The target is the 16S rRNA (guanine(966)-N(2))-methyltransferase RsmD from Rhizobiaceae.

Target sequence: MNKIRIIGGKFQRRLLHTPQNRSIRPSDSRTKKALFDILTHVYPVFLDSTRMLNIFAGTGSVGFEALSRGCHYVLFVDNNSESIRLIRRNSELLGVEKNCNIFFRDVLRLGKIGNISPFQLVYLDPPYGQGLAQQALAIIDKEGWLEPNALVIIEEYAGTCISVGAAFHFLQERKYGDTKIYFFSYNPV

Starting minibinder, 67 residues: QREAEELAIMAHYLQVFVRRRYGRTLSEERVRRLVARVREEYRRRGGRSLFELSREERDALIERIIR

Predicted starting complex, target first:
Amino acid sequence: MNKIRIIGGKFQRRLLHTPQNRSIRPSDSRTKKALFDILTHVYPVFLDSTRMLNIFAGTGSVGFEALSRGCHYVLFVDNNSESIRLIRRNSELLGVEKNCNIFFRDVLRLGKIGNISPFQLVYLDPPYGQGLAQQALAIIDKEGWLEPNALVIIEEYAGTCISVGAAFHFLQERKYGDTKIYFFSYNPV
Amino acid sequence: QREAEELAIMAHYLQVFVRRRYGRTLSEERVRRLVARVREEYRRRGGRSLFELSREERDALIERIIR
């Protein structure tokens, strides 16, 4: 049975609602734990009352973990209606409706940021091997979604090469089985 | 390779720290100088990586050196 658990922070050990169908890739709790071990130890300033953009949000697991760990606000972006419903249910479960919003949108059609404040932290977990992370980064750079010095995190299949635009500077990568997590800083050109 | 990555991560962390704490953006040269000073101070303590420090210790070291 695949369960989605908040691992640490103020909602530690809370269980989230899980997907009922296969349209949403199951979360890997070991990868999420490893990610947040790095964030809390190496990058803790990015969890201090920050605004996080969670793209290809899926179950919302990473975004809700970030809220538990000190993030102030999360914008979830996903174009899968089951993901949107699940994220909404989980925001209600945790009582964090005022600390997040949910955009039912294709990230490639996200558009200009408008009156939304830009984000200091972004996490992308696209369907593997389709170049969608690179395309999404180009949009969020062009359309003003990131603050300078934002931390950018990409989860991808370990066998996939990632090539990002000039505004994104490599910091490190970590491999966990068939999954690789990349860390970049953002400096607009 | 590993050292260069650690320096880049610390430079990024320092810039964000100063922005959030003091509302300032440091020049690249000033960031490089401060990173070098943080690294030198940690080496004097026998350290191998700045990320062996707890957050509290690392932030305190940065704060002292910024002054």
């Amino acid at each position: 049975m695949n369960k989605i658990r908040i691992i640490g922070g103020k909602f530690q050990r809370r269980l989230l609602h899980t997907p009922q169908n296969r349209s949403i890739r199951p979360s890997d709790s070991r990868t999420k734990k490893a990610l947040f071990d790095i964030l809390t130890h190496v990058y803790p300033v990015f969890l201090d009352s920050t605004r996080m953009l969670n793209i290809f949000a899926g179950t919302g697991s990473v975004g809700f973990e970030a809220l538990s760990r000190g993030c102030h606000y999360v914008l979830f972006v996903d174009n899968n209606s089951e993901s949107i419903r699940l994220i909404r249910r989980n925001s209600e479960l945790l009582g964090v409706e005022k600390n997040c919003n949910i955009f039912f949108r294709d990230v490639l059609r996200l558009g200009k940021i408008g009156n939304i404040s830009p984000f200091q932290l972004v996490y992308l977990d696209p369907p593997y091997g389709q170049g969608l992370a690179q395309q999404a980064l180009a949009i969020i750079d062009k359309e003003g979604w990131l603050e300078p010095n934002a931390l950018v995190i990409i989860e991808e299949y370990a066998g996939t090469c990632i090539s990002v635009g000039a505004a994104f500077h490599f910091l490190q990568e970590r491999k966990y089985g068939d999954t690789k997590i990349y860390f970049f800083s953002y400096n607009p050109v | 390779q590993r050292e260069a990555e650690e320096l880049a991560i610390m430079a990024h962390y320092l810039q964000v720290f100063v922005r959030r704490r003091y509302g300032r953006t440091l020049s690249e040269e000033r960031v490089r100088r401060l990173v070098a000073r943080v690294r030198e101070e940690y080496r004097r303590r026998g350290g191998r990586s700045l990320f062996e420090l707890s957050r509290e210790e690392r932030d305190a070291l940065i704060e002292r050196i910024i002054r």

Nothing here comes from a measurement; every structure and every effect on binding is predicted.

The first candidate carries Y13R, in helix 1 of the binder, where the tyrosine lies against target P44 and V45. Relative to the starting design, the replacement greatly weakens the predicted association. The variant cannot be placed on the target with confidence, so there are no new contacts to read. Proline and valine offer a nonpolar surface, which probably suits an aromatic ring better than a flexible, charged side chain. The starting design remains the incumbent.

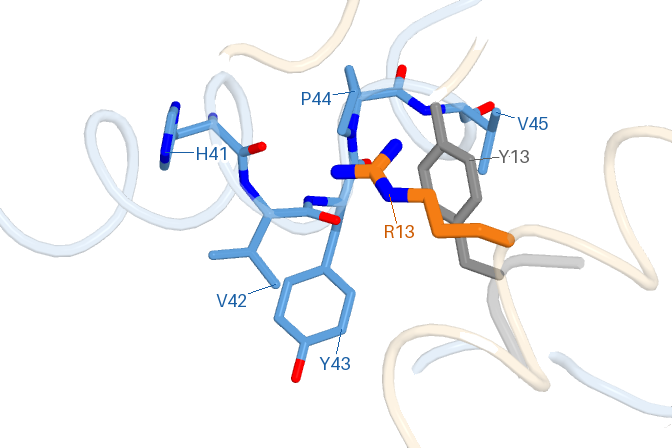
Y13R, with the variant laid onto the earlier design's pose, showing the old side chain in gray, the new one in orange and target H41 to V45 in blue. These views use one predicted model apiece and draw its polar contacts as dashes; the text counts only contacts that most of the models share.

Next is I9V, a turn earlier in helix 1, where the isoleucine sits among target Y43, L171 and Q172. The bottom line is that predicted binding is essentially unaffected. Valine reaches the same residues, while binder E5 gains contact with target Q172 and a salt bridge to R174, and binder R20 settles against target V45. The site apparently accepts either β-branched hydrophobe, but the added contacts bring no clear benefit, and the incumbent keeps I9.

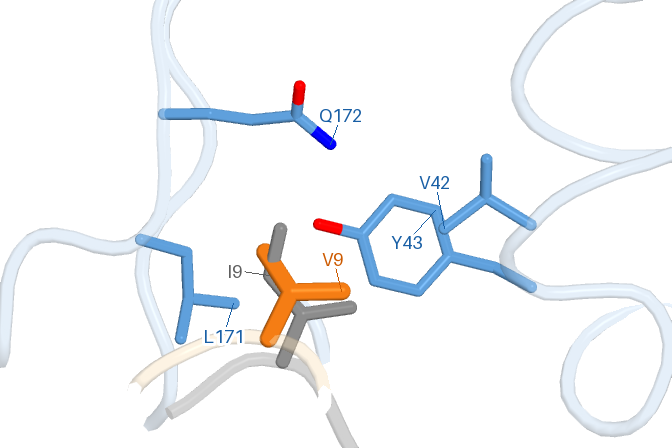
I9V beside target V42, Y43, L171 and Q172.

E5M and V16Y come together, both in helix 1. Binder E5 only grazes target F170 and L171, whereas V16 rests on target V45 and F46. Following these replacements, the target is expected to be bound far worse than by the incumbent. No reliable arrangement of the complex emerges. A tyrosine may be too large for the space the valine fills, though the methionine could share the blame. Both are dropped.

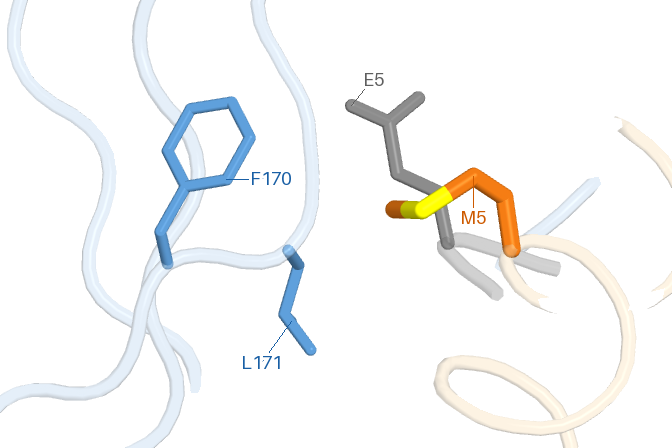
E5M near target F170 and L171, with the variant laid onto the earlier design's pose.

R55P changes a helix 3 arginine that lies along target P44 and forms a salt bridge with target D48. Put simply, the binder is predicted to stick less tightly, and its position on the target becomes uncertain. Proline cannot pair with the aspartate, and it lacks the backbone NH that helices use for hydrogen bonding, so either the lost charge or a local distortion could be responsible. R55 stays.

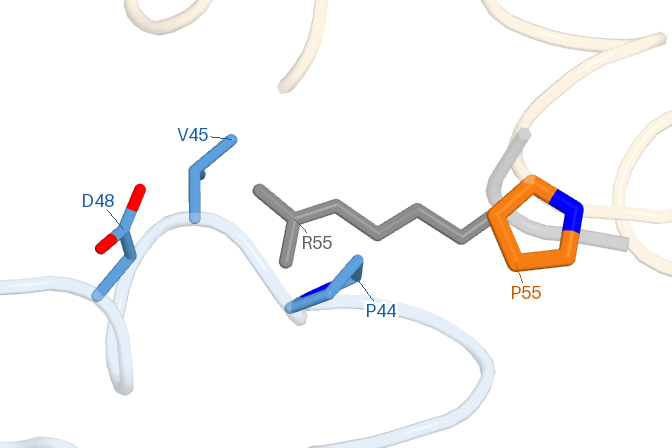
R55P with target P44, V45 and D48.

Another candidate combines R20S in helix 1 with F51Y in the loop before helix 3. Binder R20 hydrogen bonds to the target backbone at V45 and D48; F51 leans on target V42 and uses its own backbone to hydrogen bond with target H41. Compared with the incumbent, the pair weakens the modelled association and leaves no dependable binding geometry. Serine is probably too short to reach the arginine's partners, and the tyrosine hydroxyl may be awkward to accommodate, but the two effects cannot be separated. Neither is kept.

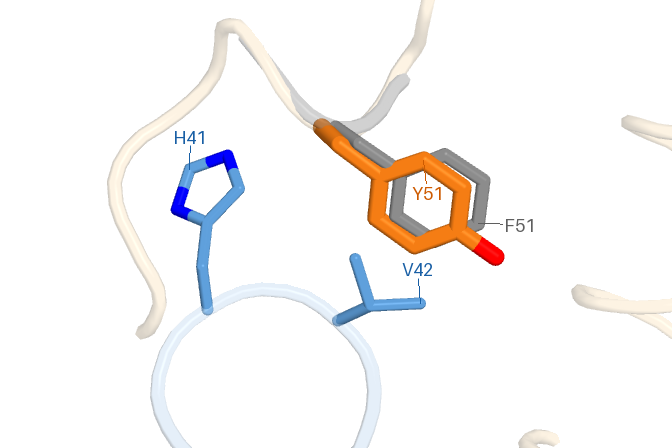
F51Y next to target H41 and V42.

H12M is then paired with R55Y. Binder H12, in helix 1, nestles among target F46, N149, L151, L171 and S185 and hydrogen bonds to the N149 backbone, while R55 engages target P44 and D48. The upshot is poorer predicted binding, with no trustworthy placement of the binder. Methionine gives up the ring and probably its hydrogen bond, and tyrosine gives up the positive charge facing D48. Either loss might be enough, and the incumbent stands.

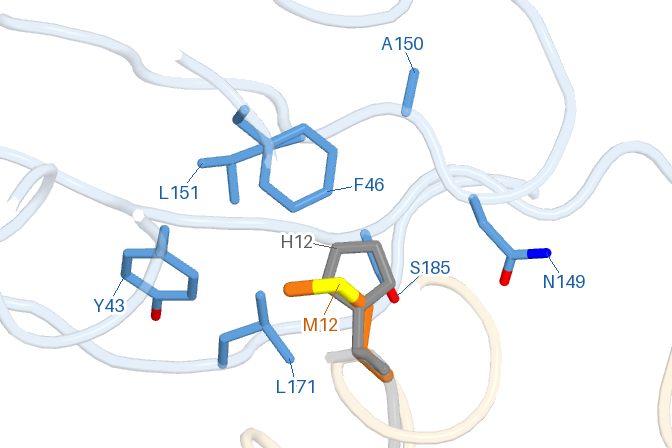
H12M among target Y43, F46, N149, L151, L171 and S185.

H12F and R19Q change that same histidine along with an arginine two turns down helix 1 that has no steady partner on the target. With these replacements, the target is expected to be bound better than by the incumbent. F12 loses the backbone hydrogen bond but keeps the histidine's neighbors and adds target Y43. Q19 hydrogen bonds to target N149, and binder Y13 lets go of target V45. A plausible reading is a division of labor, with a nonpolar ring filling a largely hydrophobic site while an amide looks after N149. Neither replacement can be credited alone, and both pass into the new incumbent.

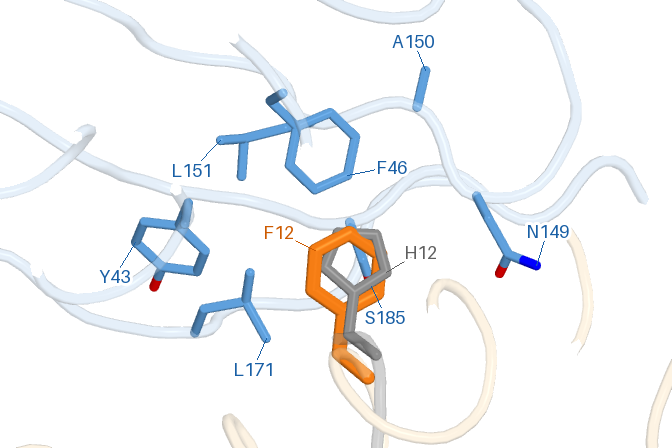
H12F surrounded by target Y43, F46, N149, L151, L171 and S185.

On that background come I9F and R55L. The isoleucine touches target Y43, L171 and Q172, and the arginine still meets target P44 and D48. In plain terms, this binder is predicted to stick far less tightly. Its docking is too uncertain to interpret, but phenylalanine may crowd a site that accepts isoleucine and valine, and leucine cannot replace the salt bridge. Both are discarded.

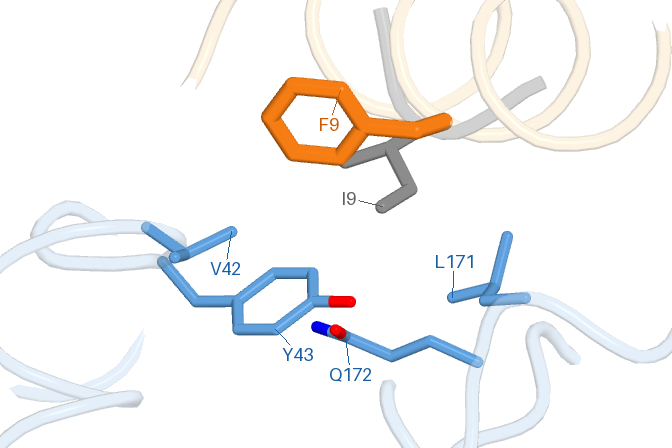
I9F with target V42, Y43, L171 and Q172.

F12Q acts alone on the binder ring that contacts target Y43, F46, N149, L151, L171 and S185. Against the incumbent, it sharply weakens the computed association, and no convincing complex is found. Since Q19 is still present, this isolates the importance of position 12. A flexible, polar amide is presumably a poor substitute for a flat ring among the target's aromatics and leucines. F12 is retained.

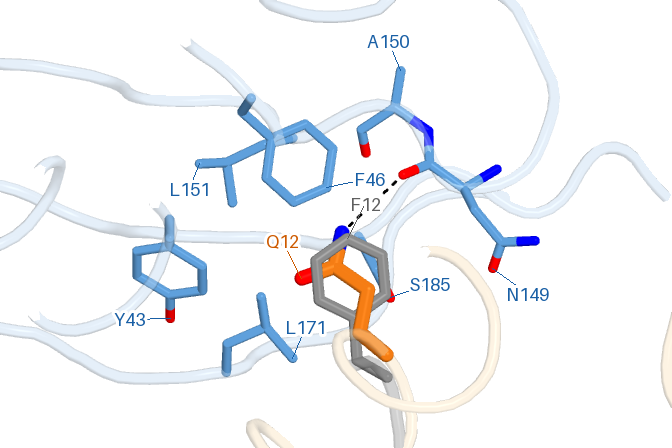
F12Q amid target Y43, F46, N149, L151, L171 and S185.

Y42A trims a tyrosine in the binder's helix 2 that makes no lasting contact with the target. The net result is improved predicted binding. The alanine does not engage the target either, and the only new contact is elsewhere, between binder E5 and target F170. The contacts do not really explain the gain; a small adjustment of the binder's helices is one possibility. A42 joins F12 and Q19 in the incumbent.

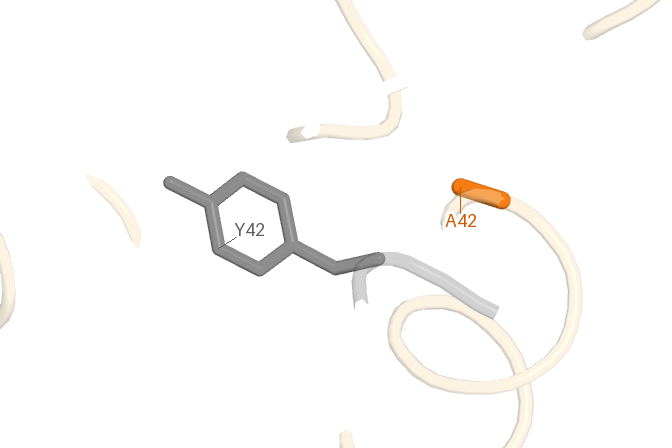
Binder Y42A, with the old binder laid onto the new pose and no target residue near enough to draw.

R58H replaces the helix 3 arginine that hydrogen bonds to the backbone of target H41. After this change, the target is predicted to be held far worse than by the incumbent. H58 finds no steady partner, binder F51 loses its own hydrogen bond to H41, and E5 leaves target F170. New contacts from binder Y13 to target Y43 and V45 do not compensate. Histidine probably lacks the reach to secure H41, and the neighboring binder loop seems to depend on that anchor. R58 stays.

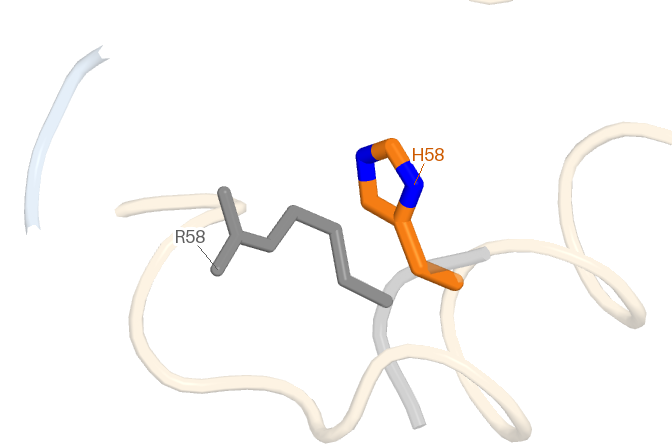
R58H, with the old binder laid onto the new pose and no target residue within drawing distance.

Q1M and A4R alter the binder's N-terminus and the start of helix 1, where neither original residue touches the target consistently. Simply put, the binder is expected to stick about as before. M1 brushes target Q172 and R174, R4 finds no regular partner, and binder E5 and R20 lose their packing against target F170 and V45, respectively. These look like peripheral exchanges of little consequence, and the incumbent is unchanged.

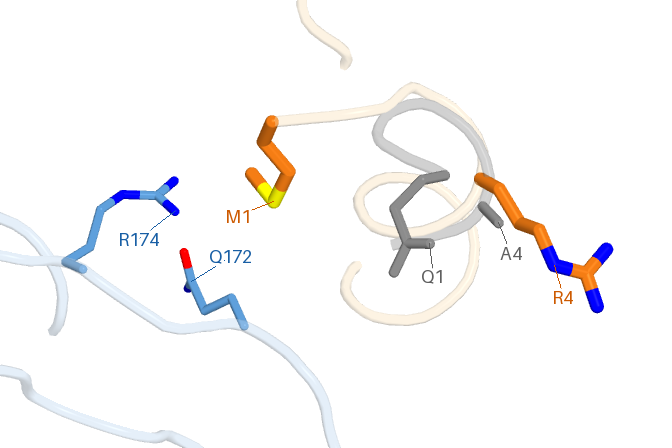
Q1M and A4R with target Q172 and R174, the old binder laid onto the new pose.

Q1M is next combined with I9V. The glutamine has no stable target contact, and the isoleucine lies against target Y43, L171 and Q172. Relative to the incumbent, the pair strengthens the predicted association. V9 keeps the same neighbors, M1 skims target Q172, and binder E5 comes close to the like-charged target E173, none of which explains the gain. I9V was neutral in the starting design, as was Q1M alongside A4R, so the benefit may depend on the combination or the background. Both are carried forward.

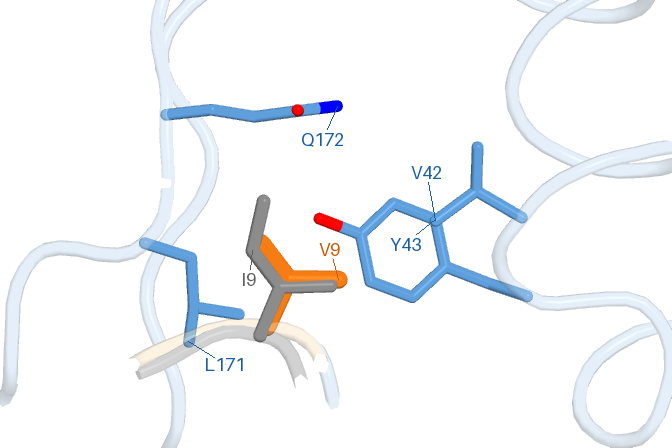
I9V against target V42, Y43, L171 and Q172.

I66L exchanges one isomer for another near the end of helix 3, at a position with no persistent target contact. The bottom line is no appreciable change in predicted binding. Leucine likewise stays out of the interface, as one might expect of a conservative replacement there. The incumbent keeps I66.

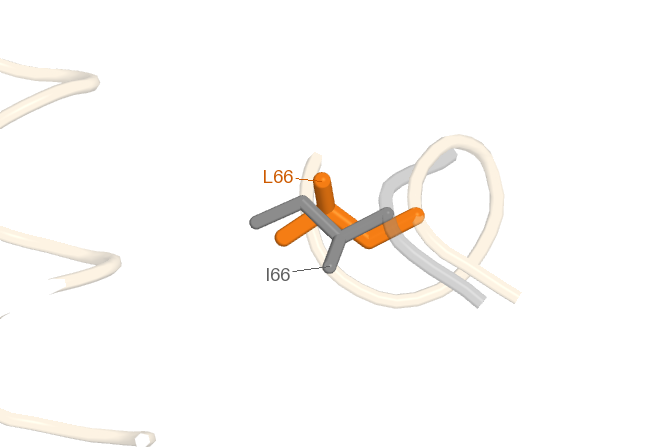
I66L, with no target residue close enough to be shown.

F51H and L53I both fall in the binder's loop. F51 covers target V42 and makes the backbone hydrogen bond to target H41, which L53 touches only lightly. Following these replacements, the target is expected to be bound worse than by the incumbent. Neither new residue holds a steady contact, and binder Q19 loses its packing against target N149, although Y13 settles onto target P44 and V45. The more polar histidine may suit V42 less well, or the β-branched isoleucine may reshape the loop. Neither is adopted.

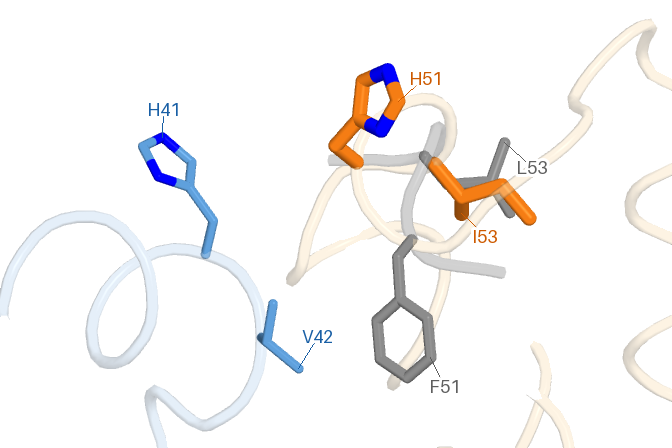
F51H and L53I near target H41 and V42.

Y13R is then tried with R55H. In the incumbent, Y13 makes only glancing contact with target V42 and P44, while R55 lies on P44 and pairs with target D48. In short, the binder is predicted to stick less tightly. R13 contacts target V42 and hydrogen bonds to its backbone, but H55 is disengaged, binder F51 loses both H41 and V42, and R58 loses its bond to H41. The new interaction appears to be a poor trade for that network, though which replacement disrupts it is unresolved. Both are set aside.

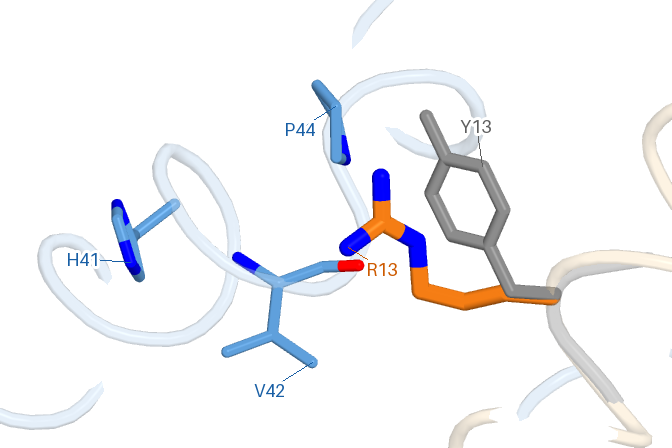
Y13R beside target H41, V42 and P44.

The best design overall carries Q1M, I9V, H12F, R19Q and Y42A. It is predicted to bind far better than the starting design, and its interface is modelled with confidence.

Final sequence: MREAEELAVMAFYLQVFVQRRYGRTLSEERVRRLVARVREEARRRGGRSLFELSREERDALIERIIR

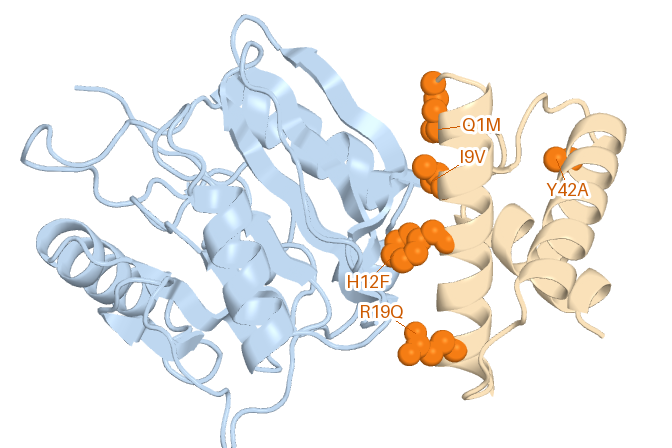
The whole final complex, with the target in pale blue, the binder in pale orange and the side chains that differ from the start as orange spheres.

For this target, the predictions favor a hydrophobic face on binder helix 1, laid across target Y43, F46, L151 and L171. Its center is position 12, where phenylalanine serves well and glutamine very poorly. Around it belong compact nonpolar side chains: alanine at 8, valine or isoleucine at 9, and valine at 16. Candidates with aromatics at 9 or 16 fare much worse, although each carries a second replacement. Further along the helix, polar side chains supply hydrogen bonds, from Q19 to target N149 and from R20 to the backbone of target V45. Methionine at 1 and alanine at 42 accompany predicted gains that the contacts leave unexplained.

The binder's loop and helix 3 hold the target stretch from H41 to D48. Here the predictions favor phenylalanine at 51 against target V42, arginine at 55 to pair with target D48, and arginine at 58 to reach the backbone of target H41. They argue against arginine in place of binder Y13, and against giving up the long, positively charged side chains at 55 and 58, since every candidate that does so is predicted to bind less well.